The target is a plasmid pRiA4b Orf3-like domain-containing protein from Schleiferilactobacillus harbinensis. Its site consists mostly of loops and strands, where acidic side chains lie among aromatic and aliphatic ones.

Target sequence: MSKEKQYLQLKIQLQHEKPAVWRRVIVPDTMHLDQLHVVIQVVFAWDNSHIDQFWNTQSRDFLYVPYIDDDLPADQALTSKTMVWSALESGNLIYDFDFESELDQRIHLEKIVNADALTGQPAPRCIAGRGTNPYGDQEFDLDQINDRLKAAFLTENTVAQDCDLTEGNGYW

Starting binder, a 116-residue nanobody: EVQLVESGGGLVQPGRSLTLSCAASGFLSSKSTMGWYRQAPGKQRELVAAIAAGRTYYADSVKGRFTISRDNAKNSIYLQMNSLRPEDTALYYCAAKEIETSKVYWGQGTQVTVSS

Backbone model:
Amino acid sequence: MSKEKQYLQLKIQLQHEKPAVWRRVIVPDTMHLDQLHVVIQVVFAWDNSHIDQFWNTQSRDFLYVPYIDDDLPADQALTSKTMVWSALESGNLIYDFDFESELDQRIHLEKIVNADALTGQPAPRCIAGRGTNPYGDQEFDLDQINDRLKAAFLTENTVAQDCDLTEGNGYW
Amino acid sequence: EVQLVESGGGLVQPGRSLTLSCAASGFLSSKSTMGWYRQAPGKQRELVAAIAAGRTYYADSVKGRFTISRDNAKNSIYLQMNSLRPEDTALYYCAAKEIETSKVYWGQGTQVTVSS
């Protein structure tokens, strides 16, 4: 019998905003951190123009980074080679984005779910949220977010099978 | 508390070079991001270059002309500015983001003026 696909239900919340600004997403259990970066940029409508990195709240000296100019240090790993599930094993993740502001985002694994949670829609999928991002003037719109997620990951399915990351639509 | 002190600004002719320095006093993790912003009269402040653990970022307008570097032993960053243009004229600020608290520290700024 085929193994059922598993998915991660994540809550992504801006750490310093009152009232709370957050998104809840369902992502494949095979997702890597560089793909989660795309999810986060889309669900908050960030412009992807800043330095970004992740770390686990239980291992703050270890960084997950999108690239390294030189040899990879022992206390760092590439986001393209790190599964979200592995990075969440010991605690929550912090997503550090936008050097000028204090917009750190806490990522919490709420539960592991099966495909039923997607209600017949593709992953990654945003299933809930609250609040407007502090630099945007657009209110939270679940349908708009999911249209953008589908667009961002549609070509990913095709391109990932071909291993060509320079082709456009599903990669950024 | 962290304090940032910039130096190296001045008046230079187009096509010349300058090096800005920023020294951090107090504790700042080597994993913290540091960088340079600039603000020209009547314009919004913009990120010029940043350096994190093992990575650098440059604004498109300075790519290939400016180089950011870090000296971990001196807890300092530098901005080598080559082929300076009049549009690079601005007040340049050093900034640092503390990794644990996400607190951002700013220097007082150093003026760079590129004029013939």

All structures and binding outcomes here are computed predictions, not measurements. Numbering runs sequentially along each chain rather than following an antibody scheme. Each step alters the baseline, meaning the best design so far.

## Step 1: K31G/R55S

Binder Lys31, in CDR1, touches target Leu63 and forms a salt bridge with Asp75. Binder Arg55, in CDR2, lies along target Val65 through Ile68 and hydrogen-bonds to Gln53 and the Asp52 backbone. Does K31G/R55S strengthen or weaken the complex?

Result: It greatly weakens the predicted complex. No reliable binding arrangement emerges, plausibly because two long, well-connected side chains disappear together.

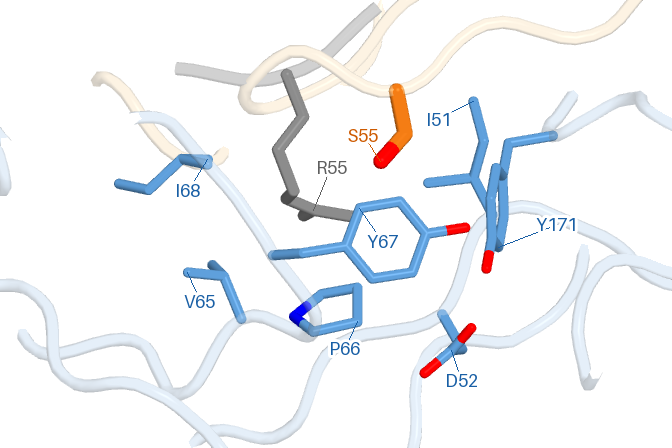
R55S near target Asp52 and Val65 through Ile68, with the old side chain gray, the new one orange and target residues blue. The close-ups each come from a single predicted structure, whose polar contacts are dashed; the text goes by what most predictions agree on, which may be fewer bonds.

## Step 2: G35Y/I99M

Binder Gly35, in CDR1, grazes target Phe99, while binder Ile99, in CDR3, rests on target Trp55. Is G35Y/I99M at least as good as the baseline?

Result: No, it is predicted to fall short. Methionine keeps the Trp55 contact, but tyrosine finds no steady partner. The binder's framework loses contacts with target Phe99 and Glu100, suggesting that the added ring crowds its neighbours.

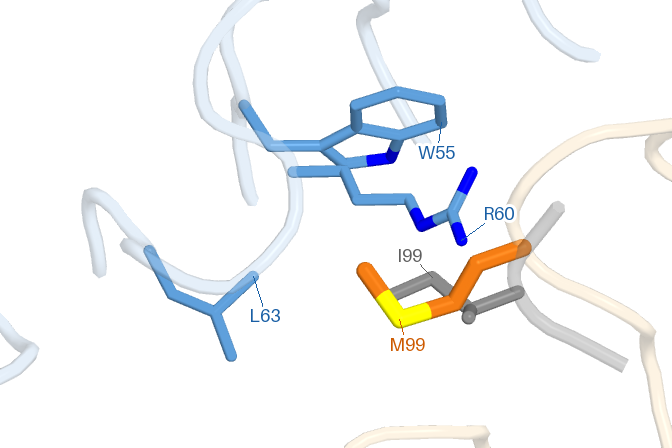
I99M beside target Trp55, Arg60 and Leu63.

## Step 3: G54A/I99P

Binder Gly54, in CDR2, shares a backbone hydrogen bond with target Asp69, and binder Ile99 touches target Trp55. Would G54A/I99P outcompete the baseline?

Result: No, it is expected to lose. Proline still meets Trp55, but alanine trades the hydrogen bond for contact with target Pro73. That bond may need glycine's flexibility, although proline could also strain CDR3.

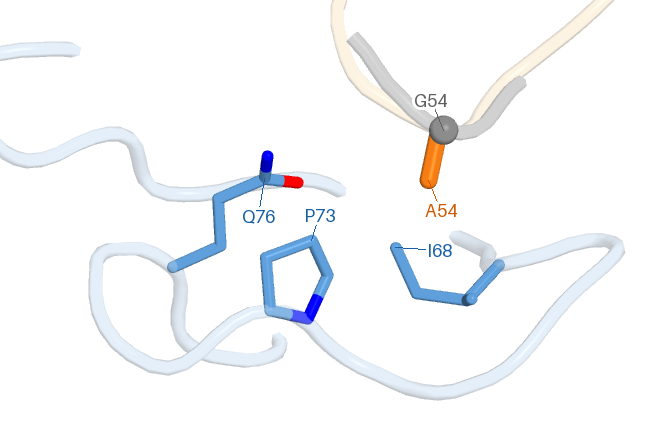
G54A beside target Ile68, Pro73 and Gln76.

## Step 4: T56N/V104H

Binder Thr56, in CDR2, hydrogen-bonds to target Tyr67 and Asp69. Binder Val104, in CDR3, only brushes target Phe99 through Glu102. Does T56N/V104H strengthen or weaken the complex?

Result: Neither, by prediction, so the baseline stays. Asparagine retains a backbone bond to target Asp69, while histidine bonds to the target's Phe99 backbone and touches Ser101. Losses elsewhere, including binder Arg45's salt bridge to target Glu100, may cancel the gains.

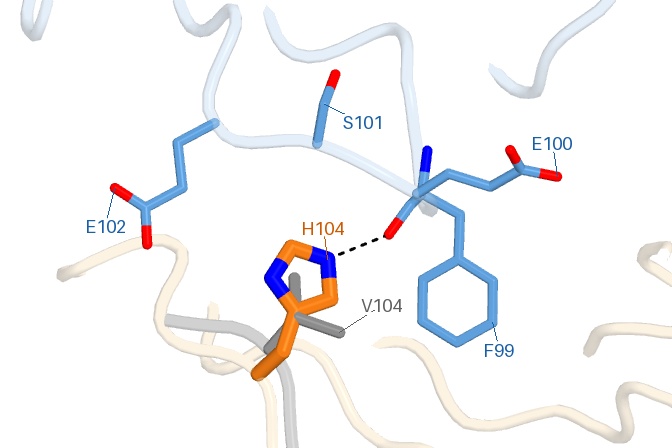
V104H beside target Phe99 through Glu102.

## Step 5: Y57N/K97R

Binder Tyr57, in CDR2, leans on target Ile51. Binder Lys97, in CDR3, pairs with target Asp96 and Asp104, touches Phe99 and bonds to the Asp98 and Ser101 backbones. Does Y57N/K97R clear the bar set by the baseline?

Result: No, its predicted binding falls short. Asparagine still reaches target Ile51, but arginine keeps only Asp96 and Phe99. Its broader charged tip may fit this acidic patch less well than lysine's, though losing the tyrosine ring could also matter.

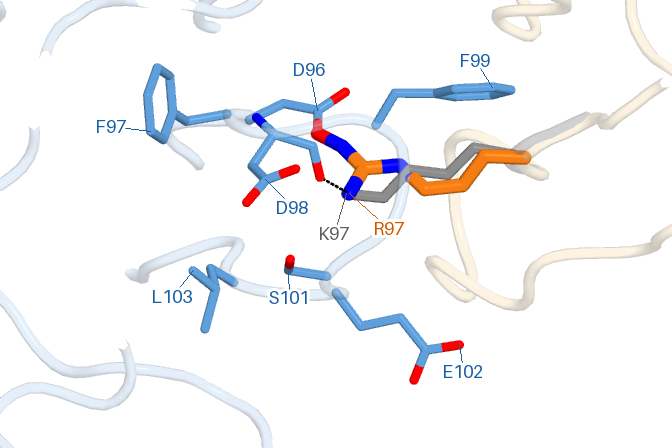
K97R near target Asp96, Asp98, Phe99 and Ser101.

## Step 6: I99L/E100Q

In the binder's CDR3, Ile99 contacts target Trp55, and neighbouring Glu100 lies against target Arg60. Would I99L/E100Q outcompete the baseline?

Result: Plausibly not; they are modelled as evenly matched, and neither change is kept. Leucine shifts to target Leu63, and glutamine only skims Arg60 and Asp61. The negative charge at binder position 100 therefore seems dispensable.

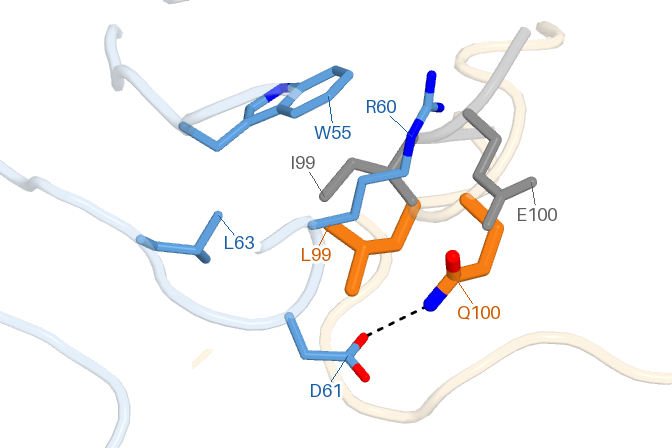
I99L/E100Q near target Trp55, Arg60, Asp61 and Leu63.

## Step 7: E100F/T101S

Binder Glu100 touches target Arg60, while the next CDR3 residue, Thr101, hardly reaches target His16. Does E100F/T101S strengthen or weaken the complex?

Result: It strengthens the predicted complex, and both changes enter the baseline. Phenylalanine nestles among target Trp55 and Arg60 through Leu63, with a backbone hydrogen bond to Arg60. Serine makes only glancing contacts. Burying the ring is a likely benefit, though the two changes are not tested separately.

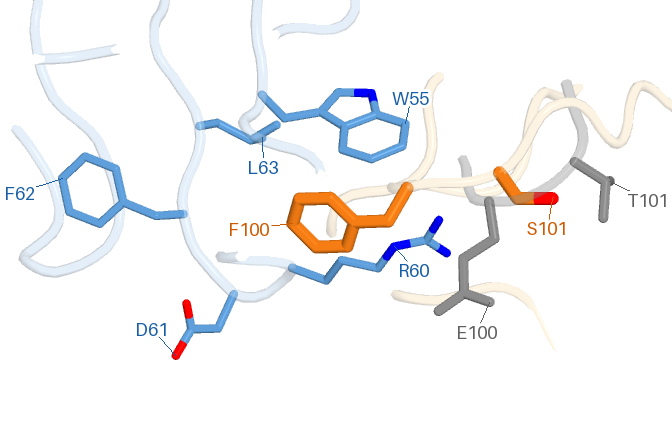
E100F/T101S beside target Trp55 and Arg60 through Leu63.

## Step 8: Y57W

Binder Tyr57 now covers target Ser49, His50 and Ile51 and hydrogen-bonds to the Ser49 backbone. Is Y57W at least as good as the baseline?

Result: Yes, it is predicted to surpass it and is carried forward. Tryptophan covers the same residues without the hydrogen bond. This lone change earns the credit, and suggests that a broad ring is worth more here than a hydroxyl.

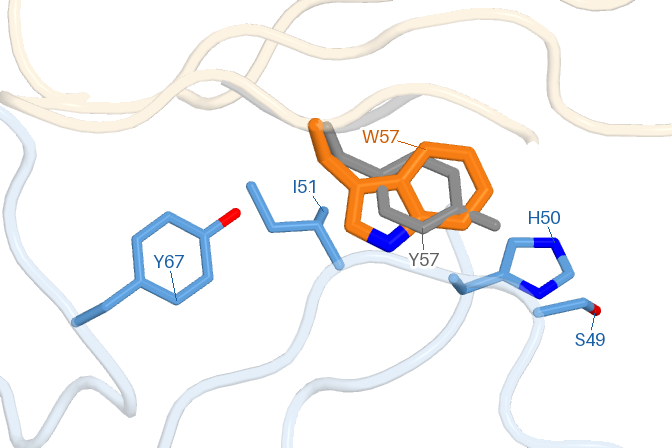
Y57W beside target Ser49, His50, Ile51 and Tyr67.

## Step 9: G54H/K97H

Binder Gly54 bonds to the target's Asp69 backbone, and binder Lys97 bridges target Asp96 and Asp104 while contacting Asp98 and Phe99. Would G54H/K97H outcompete the baseline?

Result: No, it is expected to lose heavily. The variant cannot be placed on the target with confidence. Histidine, shorter than lysine and mostly uncharged, probably cannot replace the salt bridges, and it may also distort CDR2 where glycine sat.

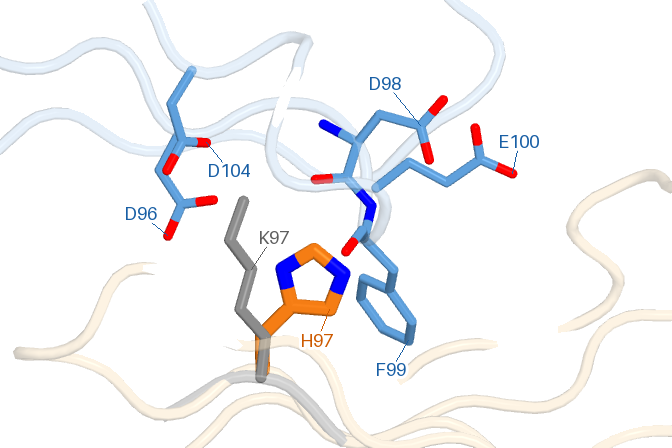
K97H laid onto the baseline's pose, near target Asp96, Asp98, Phe99 and Asp104.

## Step 10: W57Y/S102R

Binder Trp57 covers target Ser49 through Ile51. Binder Ser102, in CDR3, bonds to target His16 and touches Ser101 and Asp104. Does W57Y/S102R strengthen or weaken the complex?

Result: It sharply weakens predicted binding. Tyrosine regains its bond to target Ser49, and arginine reaches target Trp55 and forms salt bridges with Asp96 and Asp104. However, binder Phe100 loses target Trp55, and binder Tyr37 loses target His50. Undoing step 8 probably explains part of the drop, and arginine may intrude on surface already well served.

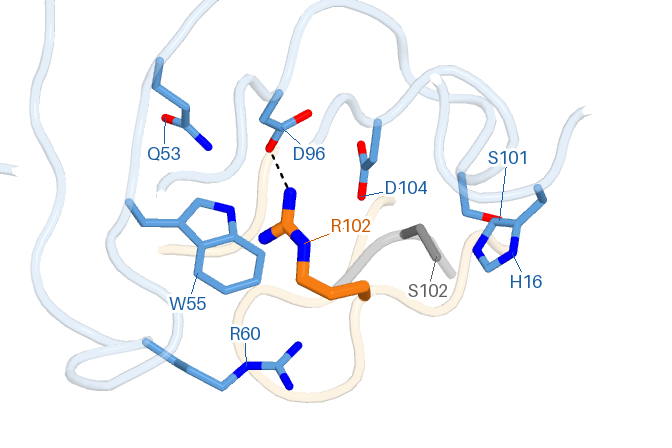
S102R near target His16, Trp55, Asp96 and Asp104.

## Step 11: R55G/F100Y

Binder Arg55 engages target Ile51 through Gln53, Val65, Tyr67 and Ile68. Binder Phe100 sits among target Trp55 and Arg60 through Leu63. Does R55G/F100Y clear the baseline's bar?

Result: No, the prediction puts it far below. Glycine makes almost no contact. Tyrosine holds target Trp55 and Arg60, bonding to the latter's backbone, but lets go of Asp61 through Leu63. Reduced packing at either position could contribute.

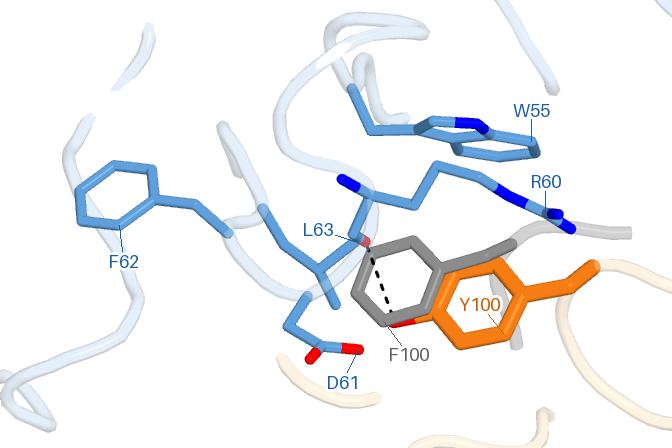
F100Y beside target Trp55 and Arg60 through Leu63.

## Step 12: K97R/I99D

Binder Lys97 pairs with target Asp96 and Asp104, and binder Ile99 now rests on target Leu63. Would K97R/I99D outcompete the baseline?

Result: No, it is predicted to lose by a wide margin. There is no trustworthy complex from which to read contacts. Arginine may fit poorly, as suspected in step 5, while aspartate replaces a nonpolar contact with a negative charge near an acidic surface.

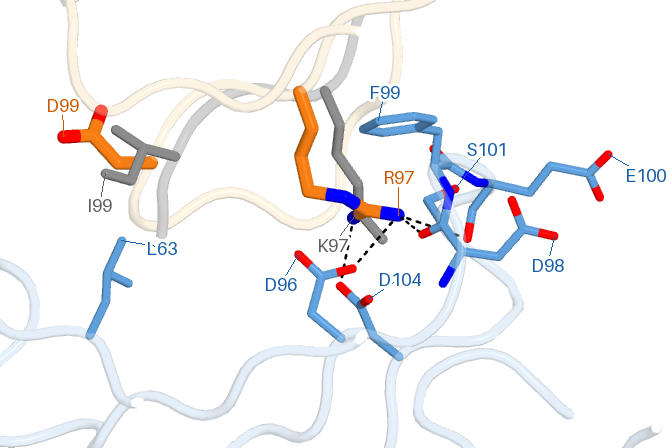
K97R/I99D near target Leu63, Asp96, Asp98 and Asp104.

## Step 13: T33V/V104A

Binder Thr33, in CDR1, and Val104, in CDR3, both lie against target Phe99. Does T33V/V104A strengthen or weaken the complex?

Result: It strengthens the modelled complex, and both changes join the baseline. The new valine keeps the Phe99 contact, while alanine only brushes it. Binder Ile99 gains contacts with target Gln53 and Asp96. Swapping a hydroxyl for a methyl may suit the aromatic neighbour, or the smaller alanine may let CDR3 settle.

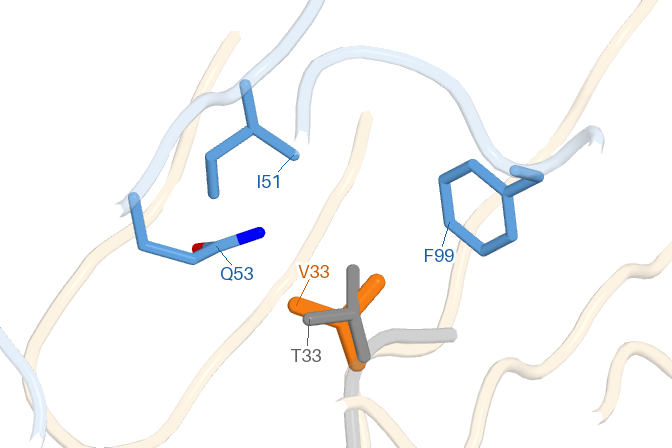
T33V beside target Ile51, Gln53 and Phe99.

## Step 14: W57S/K97S

Binder Trp57 spans target Ser49 through Ile51, and binder Lys97 engages target Asp96, Asp98, Phe99 and Asp104. Is W57S/K97S at least as good as the baseline?

Result: No, its computed binding falls far short. Binder Ser57 merely grazes target Tyr67, and binder Ser97 retains only target Phe99. Serine apparently lacks both the surface and the charge these positions call for.

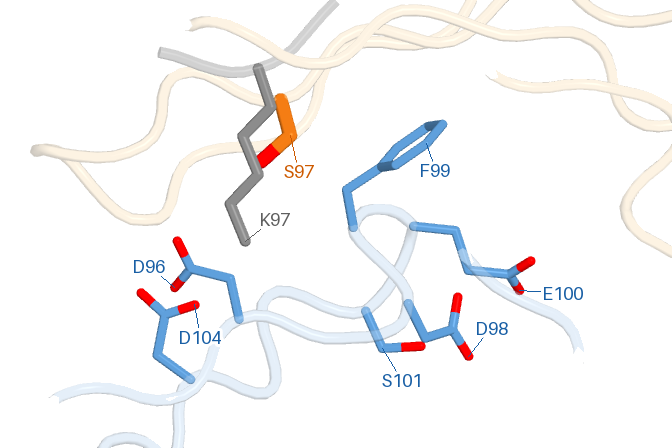
K97S near target Asp96, Asp98, Phe99 and Asp104.

## Step 15: R55V/S102H

Binder Arg55 stretches across target Ile51 and Val65 through Ile68, bonding to Asp52 and Gln53. Binder Ser102 now hydrogen-bonds to target Ser101 and Asp104. Would R55V/S102H outcompete the baseline?

Result: No, it is expected to lose badly, and no dependable placement is found. Valine lacks arginine's reach and hydrogen-bonding groups, and histidine may be too bulky for serine's spot.

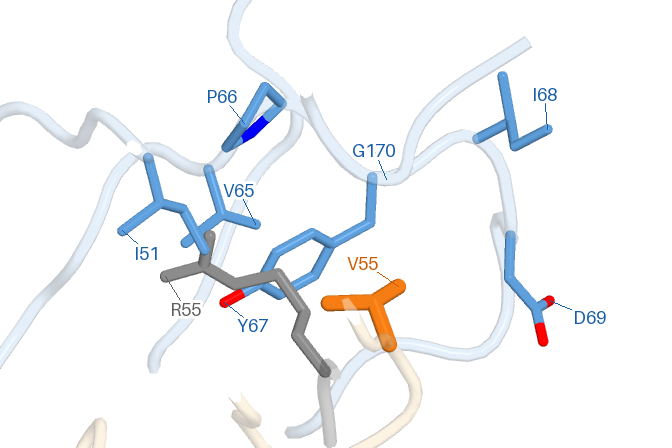
R55V near target Ile51 and Val65 through Asp69.

## Step 16: V33I/F100W

Binder Val33 touches target Phe99, and binder Phe100 contacts target Trp55 and Arg60 through Leu63. Does V33I/F100W strengthen or weaken the complex?

Result: It weakens the predicted complex. Isoleucine adds contact with target Ile51. Tryptophan, like tyrosine earlier, keeps target Trp55 and bonds to the Arg60 backbone but loses Asp61 through Leu63. Larger rings may seat less well there, although isoleucine could share the blame.

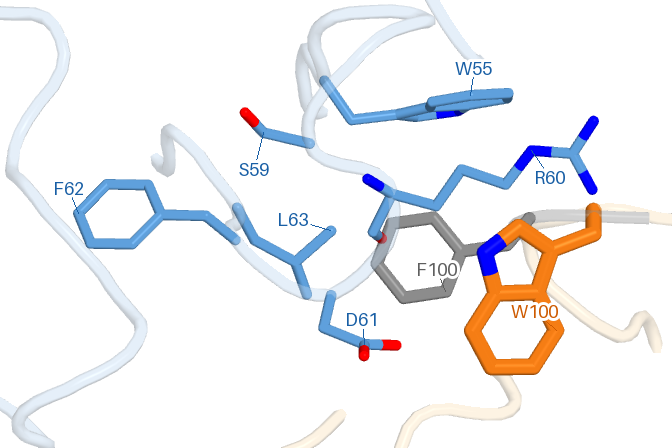
F100W beside target Trp55 and Ser59 through Leu63.

## The resulting design

The best design carries T33V/Y57W/E100F/T101S/V104A, from steps 7, 8 and 13. It is predicted to bind far better than the start, with a confidently modelled interface.

Final sequence: EVQLVESGGGLVQPGRSLTLSCAASGFLSSKSVMGWYRQAPGKQRELVAAIAAGRTWYADSVKGRFTISRDNAKNSIYLQMNSLRPEDTALYYCAAKEIFSSKAYWGQGTQVTVSS

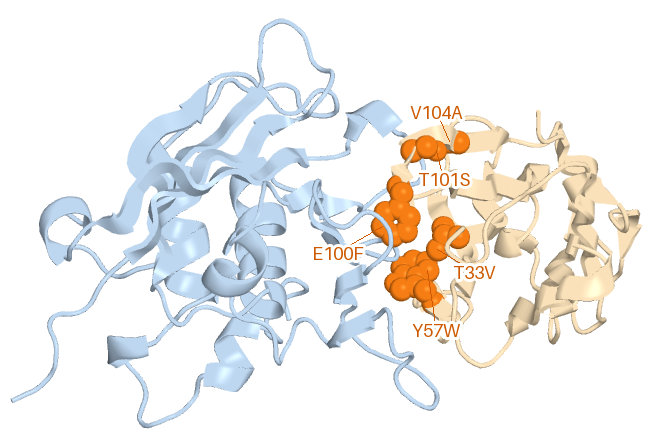
The whole final complex, with the target pale blue, the binder pale orange and side chains that differ from the start as orange spheres.

## What this target wants

The predictions favor keeping two long, positive binder side chains: Lys97, between target Asp96 and Asp104, and Arg55, along target Val65 through Ile68. Binder Gly54 and Thr56 add backbone hydrogen bonds around target Asp69.

They also favor well-fitted rings: binder Trp57 over target Ser49 through Ile51, and binder Phe100 between target Trp55 and Leu63. Target Phe99 is surrounded by binder Val33, Ala50 and Ala95 and framework residues Tyr37, Leu47 and Trp106, so that face is best kept largely nonpolar and uncrowded. Small residues appear to suit binder positions 35 and 102.

The predictions argue against shortening binder Arg55, replacing Lys97 even with arginine, enlarging Gly54 or Phe100, or putting an acid at binder position 99. Only Y57W is tested alone, so the other preferences are inferences from paired changes and modelled contacts.